Editing a nanobody against a HEPN domain-containing protein

Target, a bacterial HEPN domain-containing protein: MTAKRITTRKIERTKYVVYLKKAEEFYYTMLEAKNEKRWNAVGLNAIHCAISACDAVLVFHLGLRSSGDDHSDAADLLSTVSNIQDIKQKSKTLANILSKKNLVEYEDRDFLENEAETLIKLTTRFFDWVKSKIGT

Starting nanobody, numbered sequentially along its chain: QVQLVESGGGLVQAGGSLRLSCAASGSVSRILTTGWYRQAPGKQRDFLAVINGRGITNYADSVKGRFTISRDNAKNTAYLQMNSLKVEDTAVYYCAAFVYRRGLREYWGQGTQVTVSS

The predicted pose of the binder on its target:
């Protein structure tokens, strides 16, 4: 089987700030949910923080973002941005975060405190890295 | 709330250089990014370059290596240095600033004509 093609959507590069601001909103909402011990909400906001932060990087550097149903495509796209230090390591971090999306959003059980704490650490690490590369 | 004025356009021979300026006034401390675009007659507006508040830049593939975006924060002015100009670079050049305050706001300059003769 040949390699899959990733569906993308063109976005004006200067609009990356929209995705960065969305990531910030999700990040702070994640922290508030943690303070209230709302672990499902922590998981949801962590996932969307990471997605929006990744989109900010892709839009800034490539002028596009993933538009398909497979969220692992975002991590694959991120790995192709060749002029950012640590891109391969951070793409793997993103893939790890996104691997929890189905658990967070669709499983018929609660997201657990230890699972949420793990996502908080990974998402904070990923978002801090994004801000260091394209933050305003 | 932000006004942008481009300058520095004109007629230049192929192979030559030109520097465009984009002077910003008004609520300039809120500008997150500044970009340069161009539009030739009958064509869509093309992205050229972007610079953010931390000085990080990116370029369209068509101008990498020939064009350089920069800024002078003391003068609230962004620049586009254009080298090795080609006839196909002939266009109206626009700067744009993007501000975030209760949502994203876009501000555009009036444009400056660049004409490259063979």
């Amino acid at each position: 089987m040949t390699a899959k093609r990733i569906t993308t959507r063109k976005i004006e590069r200067t609009k990356y700030v929209v995705y960065l601001k969305k990531a910030e909103e999700f990040y702070y909402t994640m922290l508030e949910a943690k303070n209230e011990k709302r672990w499902n909400a922590v998981g949801l906001n962590a996932i969307h923080c990471a997605i929006s932060a990744c989109d900010a990087v892709l839009v800034f550097h490539l002028g596009l973002r993933s538009s398909g149903d497979d969220h692992s495509d975002a991590a694959d796209l991120l790995s192709t941005v060749s002029n950012i230090q640590d891109i391969k390591q951070k793409s793997k971090t993103l893939a790890n975060i996104l691997s929890k999306k189905n658990l967070v959003e669709y499983e018929d059980r609660d997201f657990l405190e230890n699972e949420a704490e793990t996502l908080i650490k990974l998402t904070t690490r990923f978002f801090d890295w994004v801000k260091s590369k394209i933050g305003t | 709330q932000v006004q942008l004025v481009e300058s520095g356009g004109g007629l230049v021979q192929a192979g030559g250089s030109l520097r465009l300026s984009c002077a910003a006034s008004g609520s300039v401390s809120r500008i997150l990014t500044t970009g340069w675009y161009r539009q030739a007659p009958g064509k869509q507006r093309d992205f050229l370059a972007v610079i953010n508040g931390r000085g990080i830049t990116n370029y369209a593939d068509s101008v990498k290596g020939r064009f350089t975006i920069s800024r002078d924060n003391a003068k609230n002015t962004a620049y586009l240095q254009m080298n090795s100009l080609k006839v196909e670079d002939t266009a109206v050049y626009y700067c744009a600033a993007f501000v975030y305050r209760r949502g994203l706001r876009e501000y555009w300059g009036q444009g400056t004509q660049v004409t490259v003769s063979s």

All structures and binding effects described here are computed predictions rather than measurements.

Trial 1. Does T57F with F98N weaken or strengthen binding? In the starting nanobody, our first incumbent, T57 in CDR2 grazes target F60, and F98 in CDR3 rests on target T14. Prediction: it weakens binding greatly. No reliable pose emerges, so contacts cannot tell us which edit is responsible.

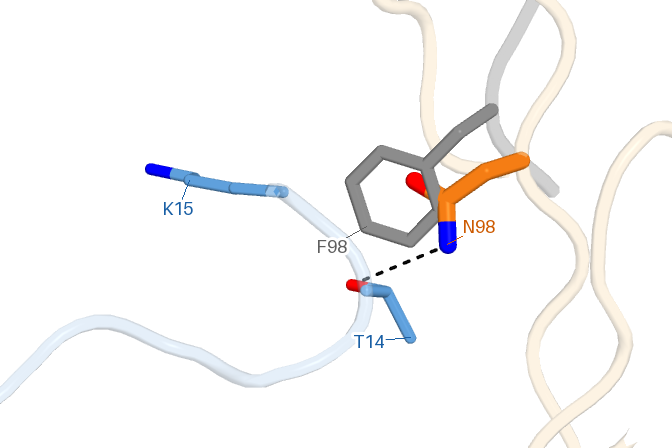
F98N near target T14 and K15, with the old side chain gray, the new one orange and target residues blue. Only one of the repeated predictions is pictured each time, with dashes for its possible hydrogen bonds; the text counts only contacts that most of the models share.

Trial 2. Is T33W with T57I worth pursuing for binding? T33 in CDR1 lies against target Y16, while T57 skims target F60. Prediction: no, it binds far worse. The binder's placement is uncertain, but tryptophan may be too bulky for the space threonine occupies.

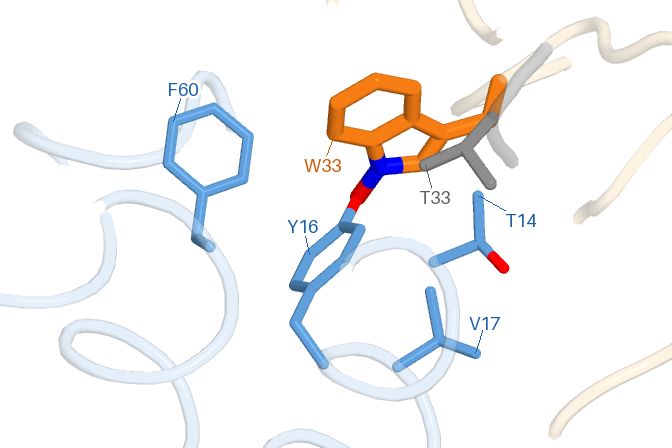
T33W with target T14, Y16, V17 and F60.

Trial 3. Is binding preserved, improved or reduced following R54K and F98L? R54 in CDR2 hydrogen-bonds to the target's K131 backbone and touches its G135 and T136; F98 meets target T14. Prediction: sharply reduced. The edits retain positive charge and hydrophobicity respectively, and without a dependable pose the loss is unexplained.

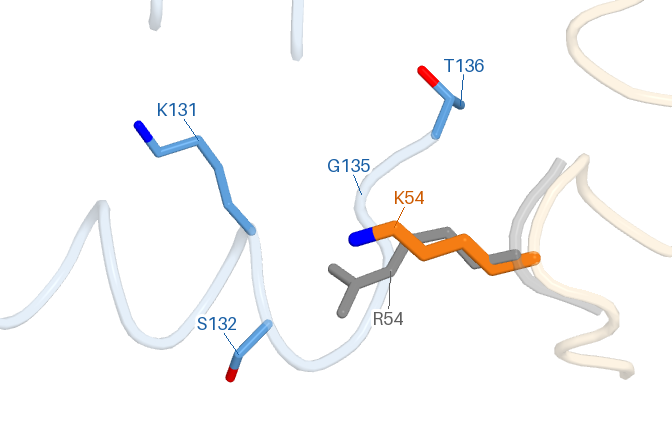
R54K with target K131, S132, G135 and T136.

Trial 4. Do T33H and Y100G leave the target bound more firmly than the incumbent does? T33 contacts target Y16, and Y100 in CDR3 leans on target K21. Prediction: no, much less firmly. No convincing complex forms in the model. Histidine might crowd the interface, or glycine might loosen CDR3.

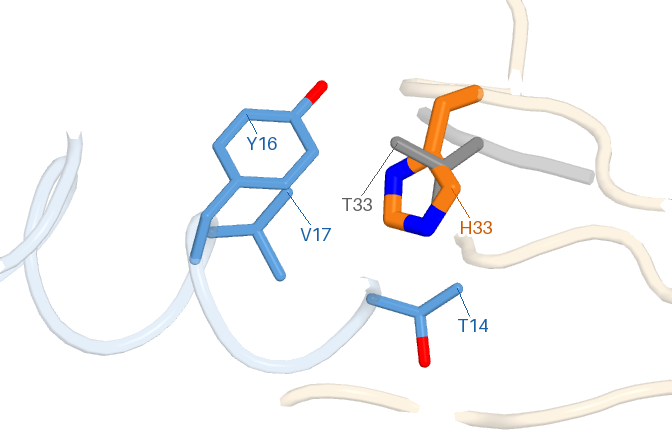
T33H with target T14, Y16 and V17.

Trial 5. Do the CDR2 edits N52I and N58M weaken or strengthen binding? N52 hydrogen-bonds to the target's Y16 and I134 backbone, and N58 to its R13 and H61. Prediction: they weaken it severely. The pose is unresolved, but neither hydrophobic side chain can make those bonds, which is a likely cause.

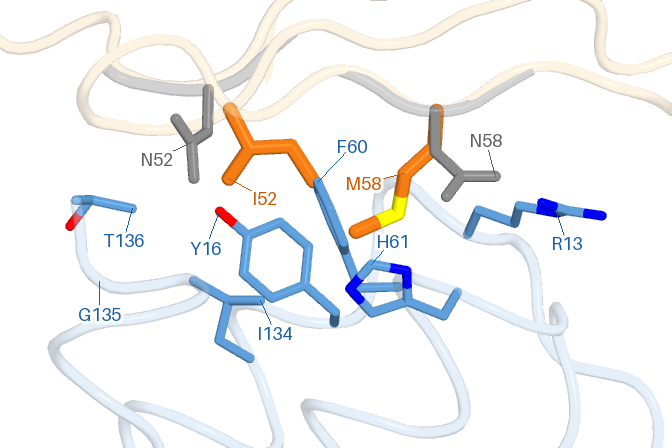
N52I and N58M laid onto the earlier pose, near target R13, Y16, H61 and I134.

Trial 6. Is the CDR1 pair L32F and T33Y worth pursuing? L32 sits against target V17 and T136, and T33 against target Y16. Prediction: no, it binds much worse. There is no trustworthy pose; two adjacent aromatic rings may need more room than this surface offers.

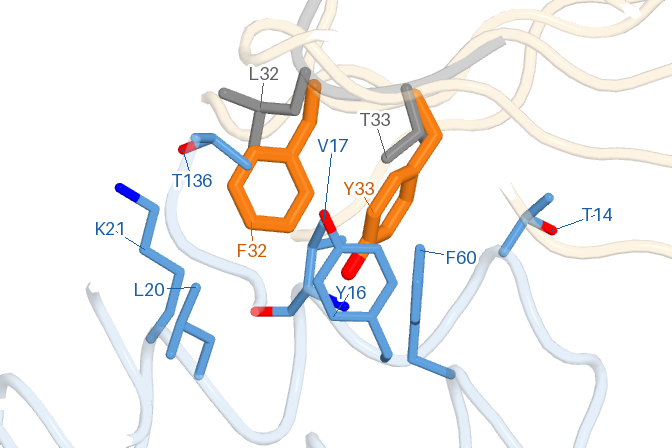
L32F and T33Y laid onto the earlier pose, near target Y16, V17 and T136.

Trial 7. Is binding preserved, improved or reduced after N52F and F98T? N52 bonds to the target's Y16 and I134 backbone, and F98 covers target T14. Prediction: greatly reduced. The binder cannot be placed reliably. Losing the asparagine's hydrogen bonds is a plausible cause, though F98T may contribute.

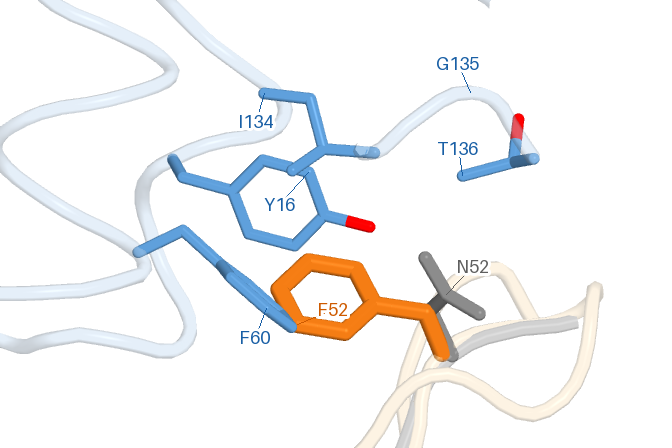
N52F laid onto the earlier pose, near target Y16, I134 and G135.

Trial 8. Would you expect I56V with F98N to hold the target more firmly than the incumbent? I56 in CDR2 nestles against target F60 and K133, and F98 against target T14. Prediction: no, far less firmly. Shrinking both side chains may remove too much packing, although no credible pose is available to check.

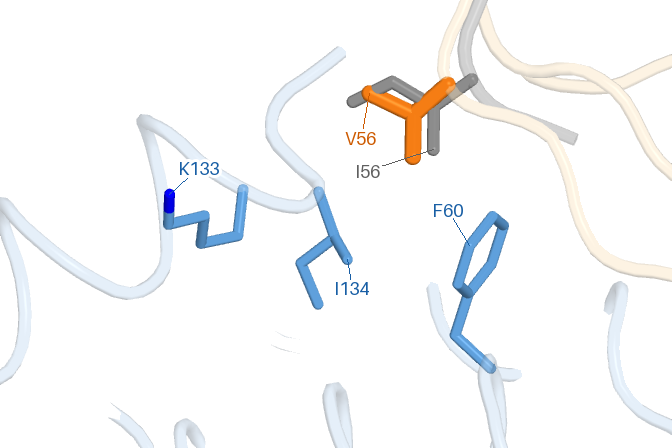
I56V with target F60, K133 and I134.

Trial 9. Does T57S with L104V weaken or strengthen binding? T57 brushes target F60, and L104 in CDR3 touches target V18. Prediction: it strengthens binding, and both edits enter the incumbent. S57 keeps the glancing contact, while V104 reaches target V17 and V18. Binder Y37 gains packing against target E12 and T14, binder N58 trades its bond to target R13 for one to the target's F60 backbone, and binder L32 leaves target T136. The benefit may come from this resettling of the interface.

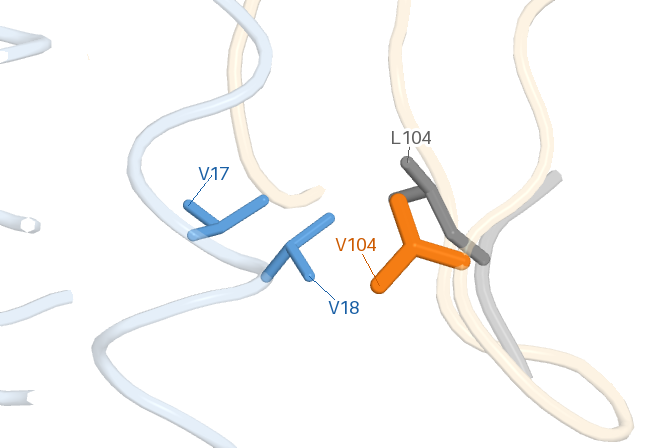
L104V with target V17 and V18.

Trial 10. Is L32M with V104L worth pursuing? L32 now touches target V17, and V104 touches target V17 and V18. Prediction: not for binding, which is about unchanged, so the incumbent stays. M32 adds target K21 and T136, and L104 meets target K15 and V18. Losses elsewhere, including a salt bridge from binder R45 to target E12, may offset the gains.

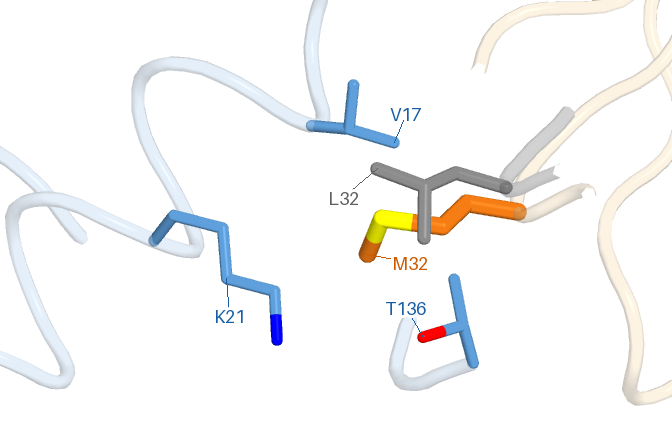
L32M with target V17, K21 and T136.

Trial 11. Is binding preserved, improved or reduced following N52M and R54Y? N52 bonds to target Y16, and together N52 and R54 bond to the target backbone at K131, I134 and G135. Prediction: heavily reduced. No clear pose results. Exposed backbone at a helix end suits hydrogen-bond donors, and these replacements probably serve it poorly.

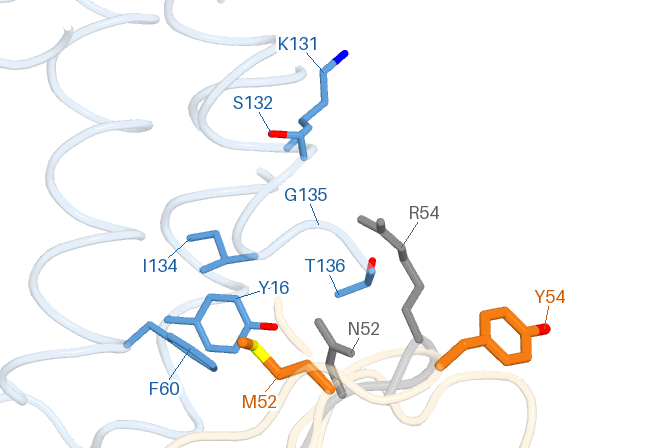
N52M and R54Y laid onto the earlier pose, near target Y16, K131, I134 and G135.

Trial 12. Do you think T33V with F98N holds the target more firmly than the incumbent? T33 bonds to the target's T14 backbone and touches its Y16; F98 lies on target T14 and K15. Prediction: yes, more firmly, and both edits are kept. V33 fits against target T14, Y16 and V17, and N98 touches target V17. Valine may suit this patch by adding nonpolar surface at threonine's size. F98N also appears in the predicted losses of trials 1 and 8, so its companions seem to matter.

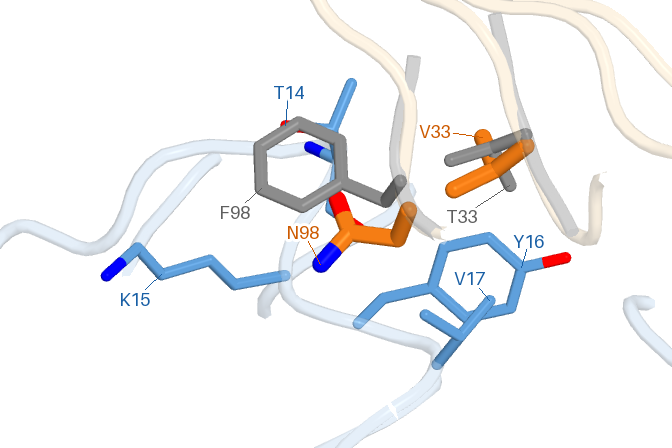
T33V and F98N with target T14, K15, Y16 and V17.

Trial 13. Do V50I and I56L weaken or strengthen binding? Both CDR2 residues contact target F60, and I56 also meets target I134. Prediction: neither; binding is roughly steady and the incumbent stands. I50 additionally reaches target R13, T14 and Y16, and L56 keeps the same partners. Binder N52 loses its bond to the target's I134 backbone, perhaps cancelling the extra packing.

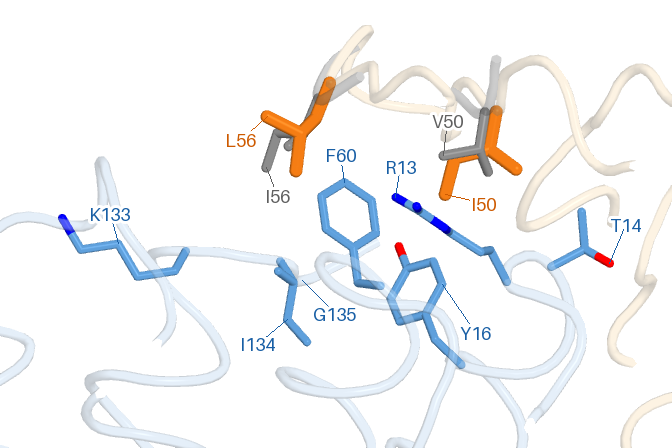
V50I and I56L with target R13, T14, Y16, F60 and I134.

Trial 14. Is S57F with Y100L worth pursuing? S57 grazes target F60, and Y100 rests on target K21. Prediction: yes, it binds better and becomes the incumbent. F57 still only grazes target F60, L100 has no lasting contact, and binder L32 regains target T136. These contacts do little to explain the gain.

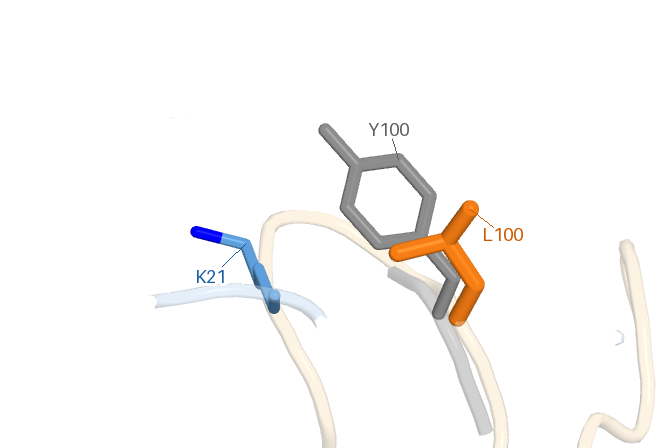
Y100L with target K21.

Trial 15. Is binding preserved, improved or reduced after R54K and N98L? R54 bonds to the target backbone at K131 and G135, and N98 touches target V17. Prediction: approximately preserved, and neither edit is kept. K54 lacks those bonds but lies against target G135 and T136, while L98 spans target T14, K15 and V17, possibly compensating. The same two residues fare badly in trial 3, suggesting that the intervening edits make the interface more tolerant.

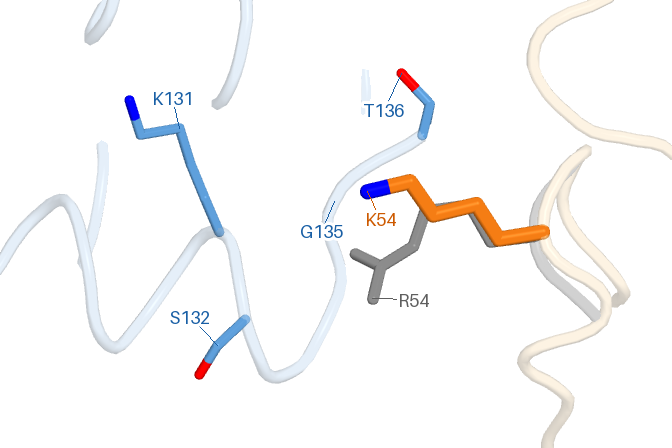
R54K with target K131, S132, G135 and T136.

Trial 16. Do N52G and R54F leave the target bound more firmly than the incumbent does? N52 and R54 together supply hydrogen bonds to target Y16, K131, I134 and G135. Prediction: no, much less firmly. The pose becomes uncertain, probably because both donor side chains are gone.

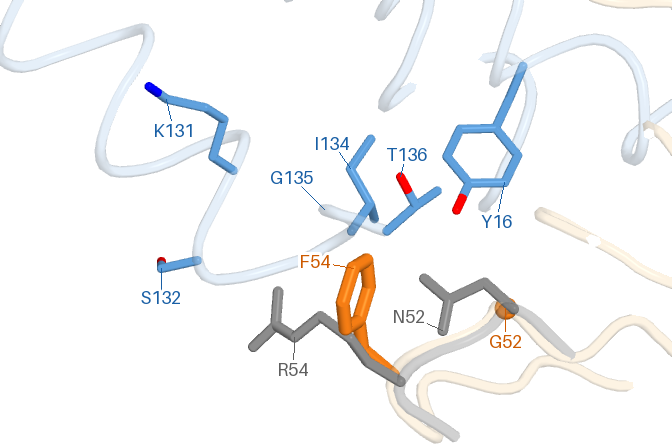
N52G and R54F laid onto the earlier pose, near target Y16, K131, I134 and G135.

Trial 17. Does G55D with V104K weaken or strengthen binding? G55 in CDR2 has no persistent target contact, while V104 touches target V18 and K21. Prediction: it strengthens binding, and both edits are carried forward. Neither new residue steadily touches the target. Binder N98 gains a bond to the target's T14 backbone, and binder Y37 switches from target T14 to the target's R13 backbone. The benefit may be indirect, and it comes despite binder R105 approaching the like-charged target K21.

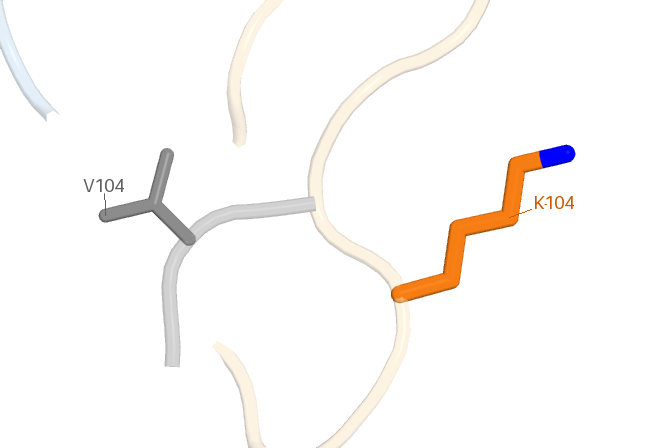
V104K, with the old binder laid onto the new pose and no target residue near enough to draw.

Trial 18. Is R30N with G53A worth pursuing? R30 in CDR1 hydrogen-bonds to the backbone of target T136, a residue that G53 in CDR2 lightly brushes. Prediction: no, it binds worse, and the incumbent remains. N30 loses steady contact, A53 still brushes target T136, and binder N98 loses its bond to target T14. Asparagine may be too short to replace arginine, though G53A could share the blame.

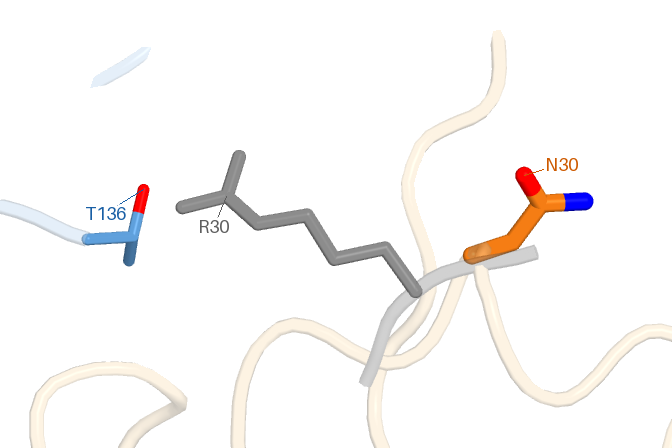
R30N with target T136.

The best design carries T33V, G55D, T57F, F98N, Y100L and L104K. It has a confidently modelled interface and is predicted to bind far better than the start.

Final nanobody: QVQLVESGGGLVQAGGSLRLSCAASGSVSRILVTGWYRQAPGKQRDFLAVINGRDIFNYADSVKGRFTISRDNAKNTAYLQMNSLKVEDTAVYYCAANVLRRGKREYWGQGTQVTVSS

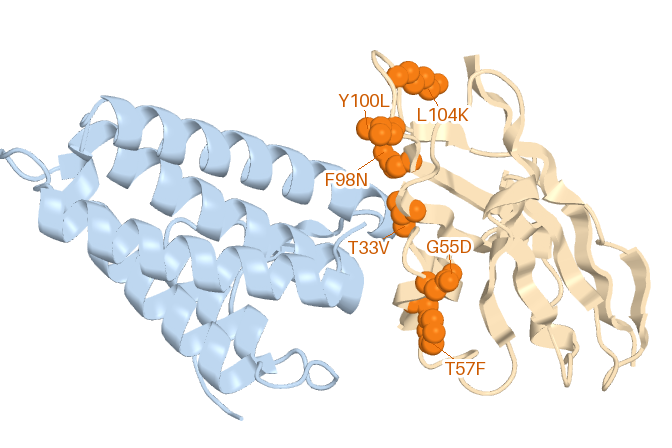
The final complex, with the target pale blue, the binder pale orange and side chains that differ from the start as orange spheres.

What does this target want from a binder? The predictions favor hydrogen-bond donors facing the target backbone from K131 to T136: asparagine at binder position 52 and arginine at 30 and 54, with lysine at 54 tolerated in one setting. They favor modest aliphatic side chains at binder 32 and 33, against target Y16 and V17, and at binder 50 and 56, against target F60. The modelled interface also includes hydrogen bonds from binder Y37, N58 and N98, and salt bridges from binder R45 and E106 to target E12 and K15 respectively, though no edit directly tests those bridges.

The predictions disfavor variants that put a ring at binder position 33 or replace binder N52, while choices at binder 57 and 98 appear to depend on context. Extra packing alone does not ensure a predicted gain. Because every trial pairs two edits, each preference for a single position remains an inference.